Nanobody variants against formamidopyrimidine-DNA glycosylase

Target, formamidopyrimidine-DNA glycosylase (MutM) from Thermomicrobium roseum: PELPEVETIRRTLAPVLIGALVIGALRGEHPEDILLDPWPVFARRVRRHRIVALERRGKYLAARFEDGDRLVIHLGMTGELRLSHPATAPGKHCHLALVLRSLRPLPPSLVDQRQRFLLRYLDIRRFGRIALLDQAGWETFTARLGPEPLDPTLDPRALWSRLRERRTAIKAALLDQALLAGIGNIYADEALFQARLHPARRCQTLSLDEVERLLVALRTVLSAAIENAGTTIRDYRDGQGRAGSFQSRLQVYGKPAGTPCPRCGTGLARIRIAGRSSVFCPRCQPLH

Starting nanobody: EVQLVESGGGLVQPGGSLRLSCAASGFTFSDYIMGWFRQAPGQEREFVATITISGQSTFYSDSAEGRFTISRDNAKNTVYLQMNSLKPEDTGVYFCARGEMHYNSHGMDVWGQGTQVTVSS

Computed backbone of the complex, before any changes:
Amino acid sequence: PELPEVETIRRTLAPVLIGALVIGALRGEHPEDILLDPWPVFARRVRRHRIVALERRGKYLAARFEDGDRLVIHLGMTGELRLSHPATAPGKHCHLALVLRSLRPLPPSLVDQRQRFLLRYLDIRRFGRIALLDQAGWETFTARLGPEPLDPTLDPRALWSRLRERRTAIKAALLDQALLAGIGNIYADEALFQARLHPARRCQTLSLDEVERLLVALRTVLSAAIENAGTTIRDYRDGQGRAGSFQSRLQVYGKPAGTPCPRCGTGLARIRIAGRSSVFCPRCQPLH
Amino acid sequence: EVQLVESGGGLVQPGGSLRLSCAASGFTFSDYIMGWFRQAPGQEREFVATITISGQSTFYSDSAEGRFTISRDNAKNTVYLQMNSLKPEDTGVYFCARGEMHYNSHGMDVWGQGTQVTVSS
Repeated sequence: PELPEVETIRRTLAPVLIGALVIGALRGEHPEDILLDPWPVFARRVRRHRIVALERRGKYLAARFEDGDRLVIHLGMTGELRLSHPATAPGKHCHLALVLRSLRPLPPSLVDQRQRFLLRYLDIRRFGRIALLDQAGWETFTARLGPEPLDPTLDPRALWSRLRERRTAIKAALLDQALLAGIGNIYADEALFQARLHPARRCQTLSLDEVERLLVALRTVLSAAIENAGTTIRDYRDGQGRAGSFQSRLQVYGKPAGTPCPRCGTGLARIRIAGRSSVFCPRCQPLH
Repeated sequence: EVQLVESGGGLVQPGGSLRLSCAASGFTFSDYIMGWFRQAPGQEREFVATITISGQSTFYSDSAEGRFTISRDNAKNTVYLQMNSLKPEDTGVYFCARGEMHYNSHGMDVWGQGTQVTVSS
């Protein structure tokens, strides 16, 4: 899950979670790989917290409690948040659940007679992380993240100045959460295609005009992905268990080499950057 | 101070094996996801493998899958990379890296100095 998937999860979970009271937690298969705190500490600290907001910073989801503490969630590669009725079996790879009580009516398929429901965390690969942070911890953590690409106040000249200090490929820089928060492999490839920039372009060679185009392309691609409920290649689901639909609008990501470019018909090329596959059009995205 | 020190690199023939080690100090090793990366001359540093805190789950690059095994010993503050069936394209400097609060092969916040692996006849 990248920024659009996390934002879609936030939007679809918020109507159910905001106002709910955490009344307990259930241990699953391997919470030790997910939680930063030991299970007994986590289970004790999370109780009796009311969720007052559901926030996003980059690829991080944060449930803010009324005392200012936050439950911070990173889904990694295969993390999923799933709402379920308390009687529903957890399924494989469920590592923990919050027990929540709703203060408003929810469908009987989701809540029991006492208005309780579960928020389960499932993760096949267990590379997601969940932490309880106080306000100071949250501020320290988020200070390490770059600006939000969708923030309209983000100055392209500031981004350009930071890119000029880097000798790495632009795609590698886009994946760096300290540069811009929330961009991953899918939306880096899609934005570079839209901006007509080769993924191996060295950051220091980009002109201000090229950086402005890239930022516009990022905002366009990310906004469109959010409007289409994110991208589901295999496993991603929103907070209501529904697949995203943006995969049908992908222009380059995941396409085999030789697939005709949707803009010009030239066969798409594939290279590796930072250990990840990058797909691009060699005509539309020239290196030089 | 936080340190990661790689060892075990060297010269090996194609088809051979090496075991890399990374000794960690200055932090609570068992709290962190760990990874291995490599860099060939003139190329970007690239992801090789990551391992969860408990050591029970691993993830590999396409080029490493099936040939390399990442493991960890939390009692010894050490992460390992067993590299089998080595190929000339595996040549490069191998870096140990510490993950921060999140999974992401690109979200590493501390890096070692690296150890050279050379695969040639």

The site on the target spans strands (including Y60, V72, H74, R129, R272 and R276), helices (including E32, D33 and F141) and loops (including L36, M77, R125, R126 and F127). Numbering is sequential along each chain and follows no antibody scheme. All structures and binding effects described here are computed, and none is a laboratory measurement.

Every change is made in the binder. Each variant is built from the running best and compared with it, beginning with the starting nanobody.

Variant 1. What follows from I to R at position 53 in CDR2, together with M to E at position 101 in CDR3? Prediction: The variant ranks worse, and the start remains the running best. Both changes replace a hydrophobic side chain with a charged one. Neither design can be placed reliably on the target, so no contact explains the difference.

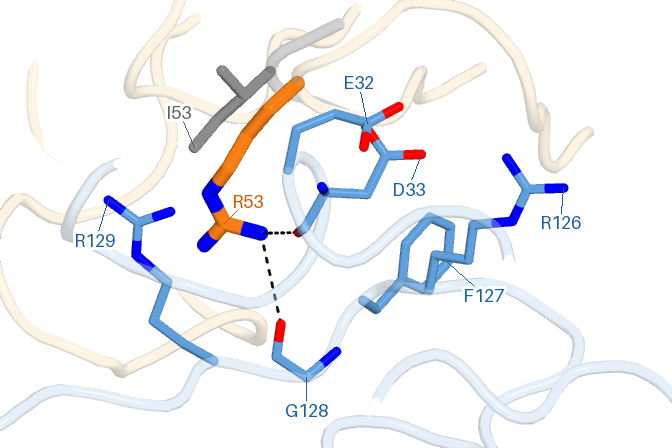
I to R at position 53, with the old side chain in gray, the new one in orange and target residues E32, D33, R126, F127 and R129 in blue. These views use one predicted model apiece and draw its polar contacts as dashes; the text follows the consensus of the predictions, so the two can differ.

Variant 2. How does the binder fare with I to Y at position 33 in CDR1 and I to F at position 51 in CDR2? Prediction: Predicted binding is weaker, and neither change is kept. Aromatic rings add bulk at both positions, but the binding geometry is uncertain before and after, leaving the cause open.

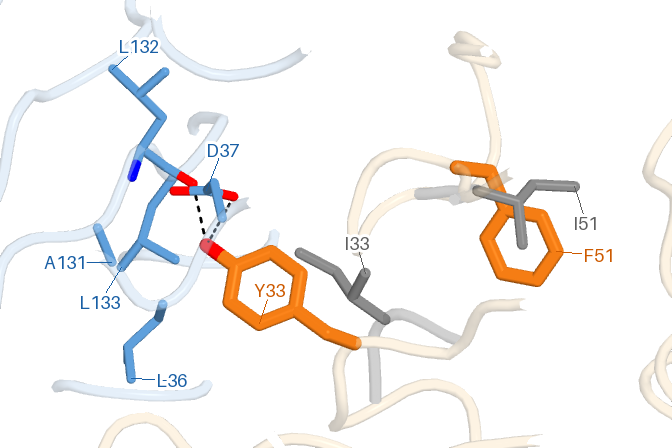
I to Y at position 33 and I to F at position 51, with the old binder laid onto the new pose and target L36, D37 and A131 drawn.

Variant 3. What is the effect of I to V at position 53, with N to D at position 104 in CDR3? Prediction: The pair is expected to enhance affinity and becomes the running best. A credible pose now appears, in which the smaller V53 rests against target E32 and D33 and hydrogen bonds to D33 through its backbone. Binder D104 adds a negative charge but has no consistent partner on the target. Either change could be responsible for the gain.

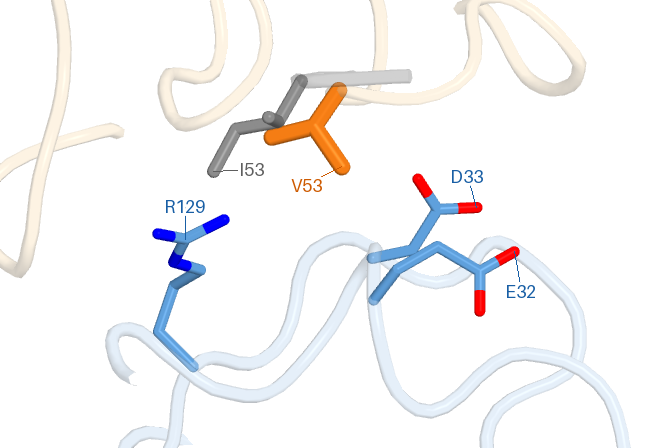
I to V at position 53, with target E32, D33 and R129.

Variant 4. What happens with Q to W at position 56 in CDR2 and D to N at position 104? Prediction: Predicted affinity falls sharply, so variant 3 stays the running best. Binder Q56 lies against target R126 and hydrogen bonds to it, whereas the new variant has no dependable pose. W lacks the amide oxygen that can accept a bond from R, which may matter, but the reversal at position 104 could also contribute.

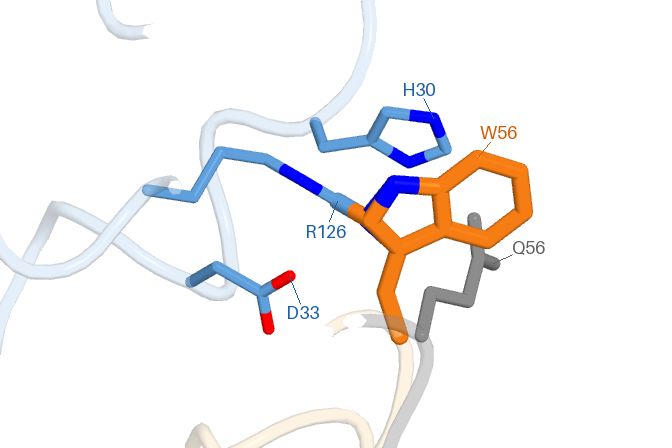
Q to W at position 56, with target H30, D33 and R126.

Variant 5. What does I to V at position 33 do on its own? Prediction: The predicted effect is strongly negative, and the change is dropped. Binder I33 sits against target R129; with V, the binder no longer settles into a clear position. V is only one carbon smaller, which suggests that this position needs enough aliphatic reach to meet the target.

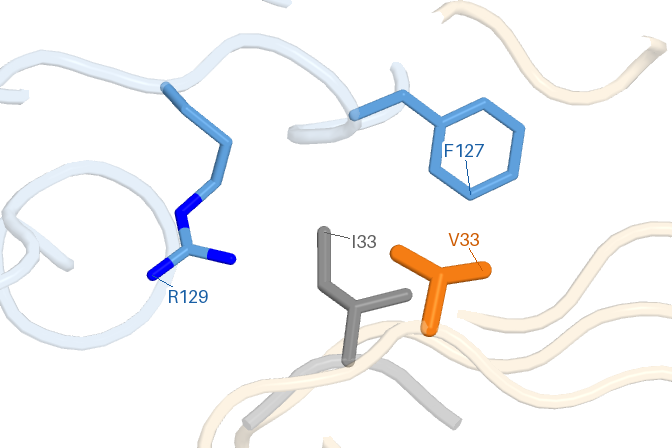
I to V at position 33, with target F127 and R129.

Variant 6. How do V to T at position 53 and D to N at position 104 affect the design? Prediction: It ranks far worse and is set aside. The pose in which binder V53 meets target E32 and D33 gives way to an uncertain one. T resembles V in shape but replaces a methyl with a hydroxyl, and any cost of that cannot be separated from the loss of charge at position 104.

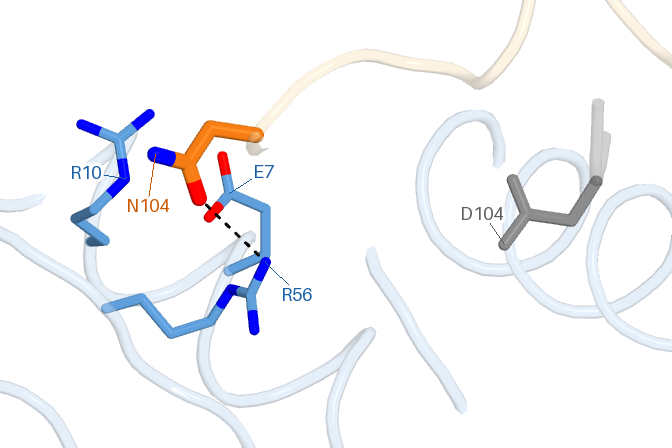
D to N at position 104, with the old binder laid onto the new pose and target E7, R10 and R56 drawn.

Variant 7. What comes of I to N at position 33, paired with D to N at position 104? Prediction: Predicted binding is much weaker, leaving the running best unchanged. No trustworthy pose remains. A short polar amide may be a poor substitute for binder I33 against target R129, although the second change again clouds the cause.

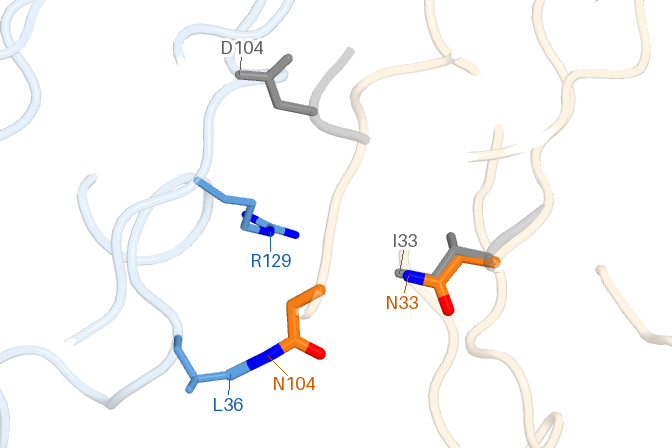
I to N at position 33 and D to N at position 104, with the old binder laid onto the new pose and target L36 and R129 drawn.

Variant 8. Where does a variant with I to K at position 51 and D to N at position 104 rank? Prediction: It ranks far worse and is not kept. Binder I51 only grazes target F127, so that contact hardly explains why the pose becomes unreliable. K might disturb the nanobody's own packing. Every variant so far that restores N104 also loses its pose, which hints that D matters there, though none tests it alone.

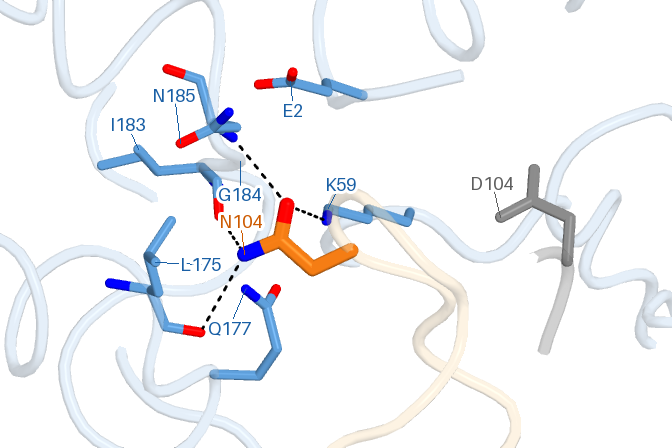
D to N at position 104, with the old binder laid onto the new pose and target E2, K59, L175 and Q177 drawn.

Variant 9. What is the result of M to W at position 101 alone? Prediction: Predicted affinity rises greatly, making this the running best. Binder M101 lies among target L36, Y60, V72, R129, A131 and F141. W keeps all these neighbors and also reaches target H74 and I130, so its broad ring probably fills this largely hydrophobic pocket more completely.

Elsewhere, binder E44 trades a hydrogen bond to target T168 for a salt bridge with target R202. Binder Q56 exchanges packing against target R126 for a backbone hydrogen bond to it, and binder V53 loses touch with target E32.

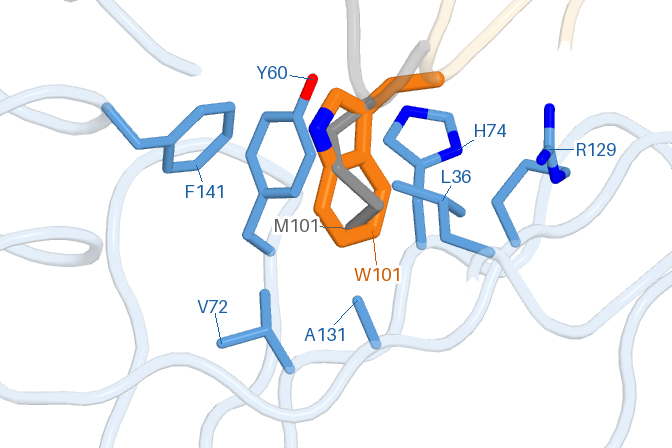
M to W at position 101, with target L36, Y60, V72, H74, R129, A131 and F141.

Variant 10. How does the design respond to T to L at position 50 and S to W at position 57, both in CDR2? Prediction: The pair is expected to reduce affinity greatly, and variant 9 stays the running best. L50 touches target F127 just as T does. W57 leans on target R126 but gives up the hydrogen bond from S57 to the backbone of target R125.

Binder T52 and V53 also stop packing against target D33, and binder Q56 reverts from its backbone bond to packing against target R126. The added bulk may displace CDR2. A new salt bridge from binder E46 to target R272 and a hydrogen bond from binder H102 to target H74 apparently do not compensate.

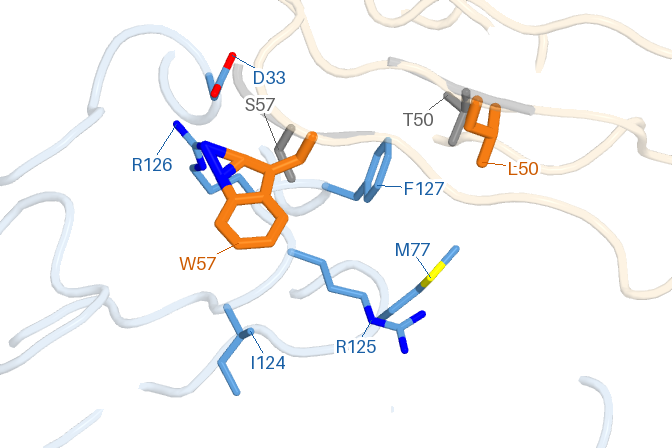
T to L at position 50 and S to W at position 57, with target D33, M77, R125, R126 and F127.

Variant 11. What does T to F at position 52 in CDR2 do? Prediction: Predicted binding is far weaker, so T stays. Binder T52 hydrogen bonds to target D33 and nestles among target D33, R126 and F127. With F, the binder cannot be placed with confidence. The ring has no hydroxyl to offer and is probably too large for the space.

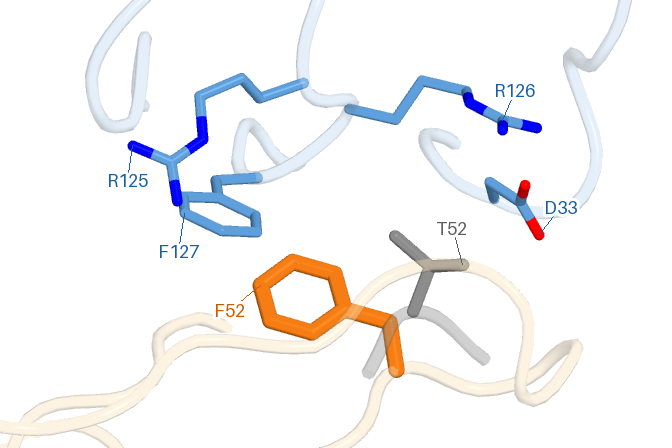
T to F at position 52, with target D33, R125, R126 and F127.

Variant 12. What follows from V to N at position 53 and F to I at position 59, both in CDR2? Prediction: Predicted affinity is essentially unchanged, and variant 9 remains the running best. N53 keeps the contacts with target D33 and adds hydrogen bonds to target R129 and the backbone of target E32. I59 still meets target M77 and F127 but loses the contact that F makes with target R125.

Binder E46 gains a salt bridge with target R272, and binder T58 a backbone hydrogen bond to target R125. Meanwhile binder T50 leaves target F127, and binder Q56 loses its backbone bond to target R126. The gains and losses may simply cancel.

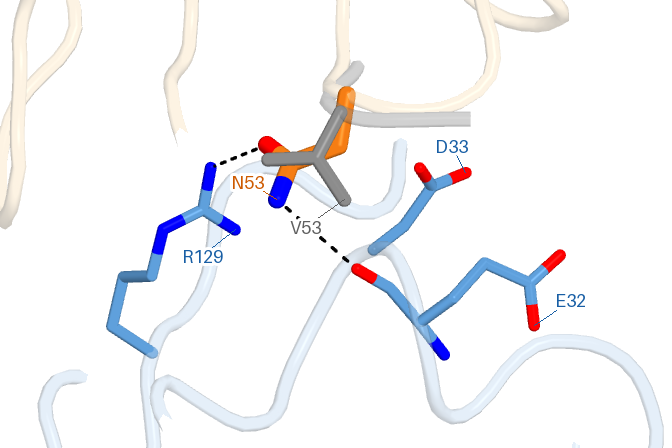
V to N at position 53, with target E32, D33 and R129.

Variant 13. What if F to I at position 59 comes with S to E at position 105 in CDR3? Prediction: The predicted effect is positive, and both changes enter the running best. Binder S105 has no lasting target contact, whereas the longer, acidic E forms a salt bridge with target R276. I59 again keeps target M77 and F127 while losing R125, and binder T50 parts from target F127. The new charge pair is a plausible source of the gain, although E105 is not tested alone.

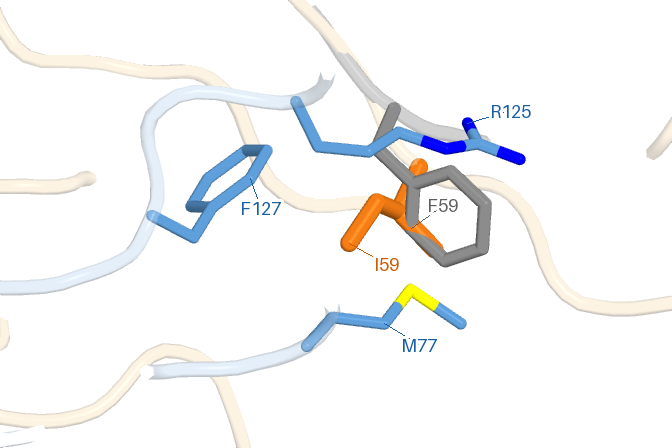
F to I at position 59, with target M77, R125 and F127.

Variant 14. How does the binder fare with I to L at position 33 and H to V at position 102 in CDR3? Prediction: It ranks slightly better, and both changes are kept. L33 stays against target F127 but no longer meets target R129. V102 retains the contact with target H74 while giving up the packing and hydrogen bond that H makes with target Y60. Binder T50 regains target F127, and binder Y103 loses target G76. These shifts are mostly losses and do not readily explain the small gain.

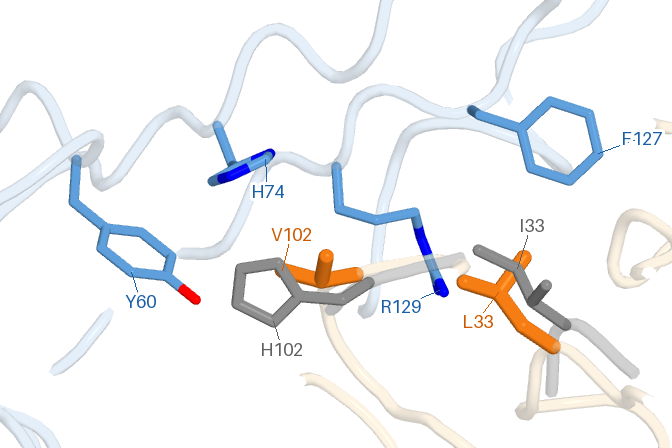
I to L at position 33 and H to V at position 102, with target Y60, H74, F127 and R129.

The best design overall is variant 14, which ranks far better than the start and has a confidently predicted interface. It differs from the start by carrying L33, V53, I59, W101, V102, D104 and E105.

Final nanobody: EVQLVESGGGLVQPGGSLRLSCAASGFTFSDYLMGWFRQAPGQEREFVATITVSGQSTIYSDSAEGRFTISRDNAKNTVYLQMNSLKPEDTGVYFCARGEWVYDEHGMDVWGQGTQVTVSS

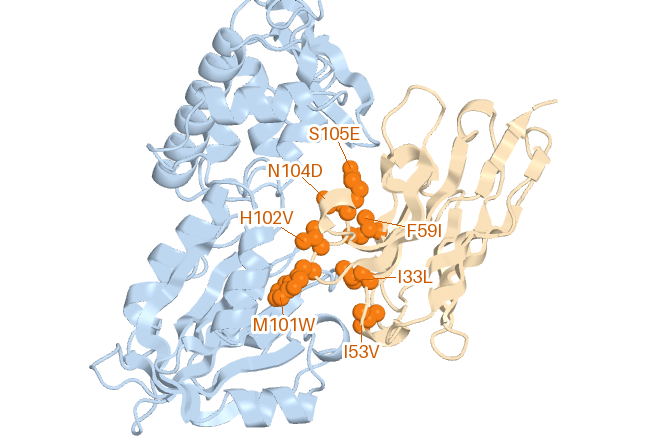
The whole final complex, with the target in pale blue, the binder in pale orange and side chains that differ from the start as orange spheres.

For this target, the predictions most clearly favor a large aromatic side chain at binder position 101, where W occupies the pocket lined by target L36, Y60, V72 and F141. Binder L33, I59 and Y103 supply further hydrophobic contact around target F127. Position 33 appears to suit I or L; V ranks far worse, and Y and N occur only in pairs that rank worse.

Acidic side chains appear to suit the target's basic residues. In the final model, binder D104 and E105 both pair with target R276, while framework E44 and E46 pair with target R202 and R272, respectively. Along target D33, R125 and R126, the predictions favor a compact, largely polar CDR2, with T52, S54, Q56 and S57, and V or possibly N at position 53.

The predictions argue against F at position 52 and, less certainly because the changes come in pairs, against bulky replacements at positions 50, 51, 56 and 57, charge at positions 53 and 101, and a return to N at position 104.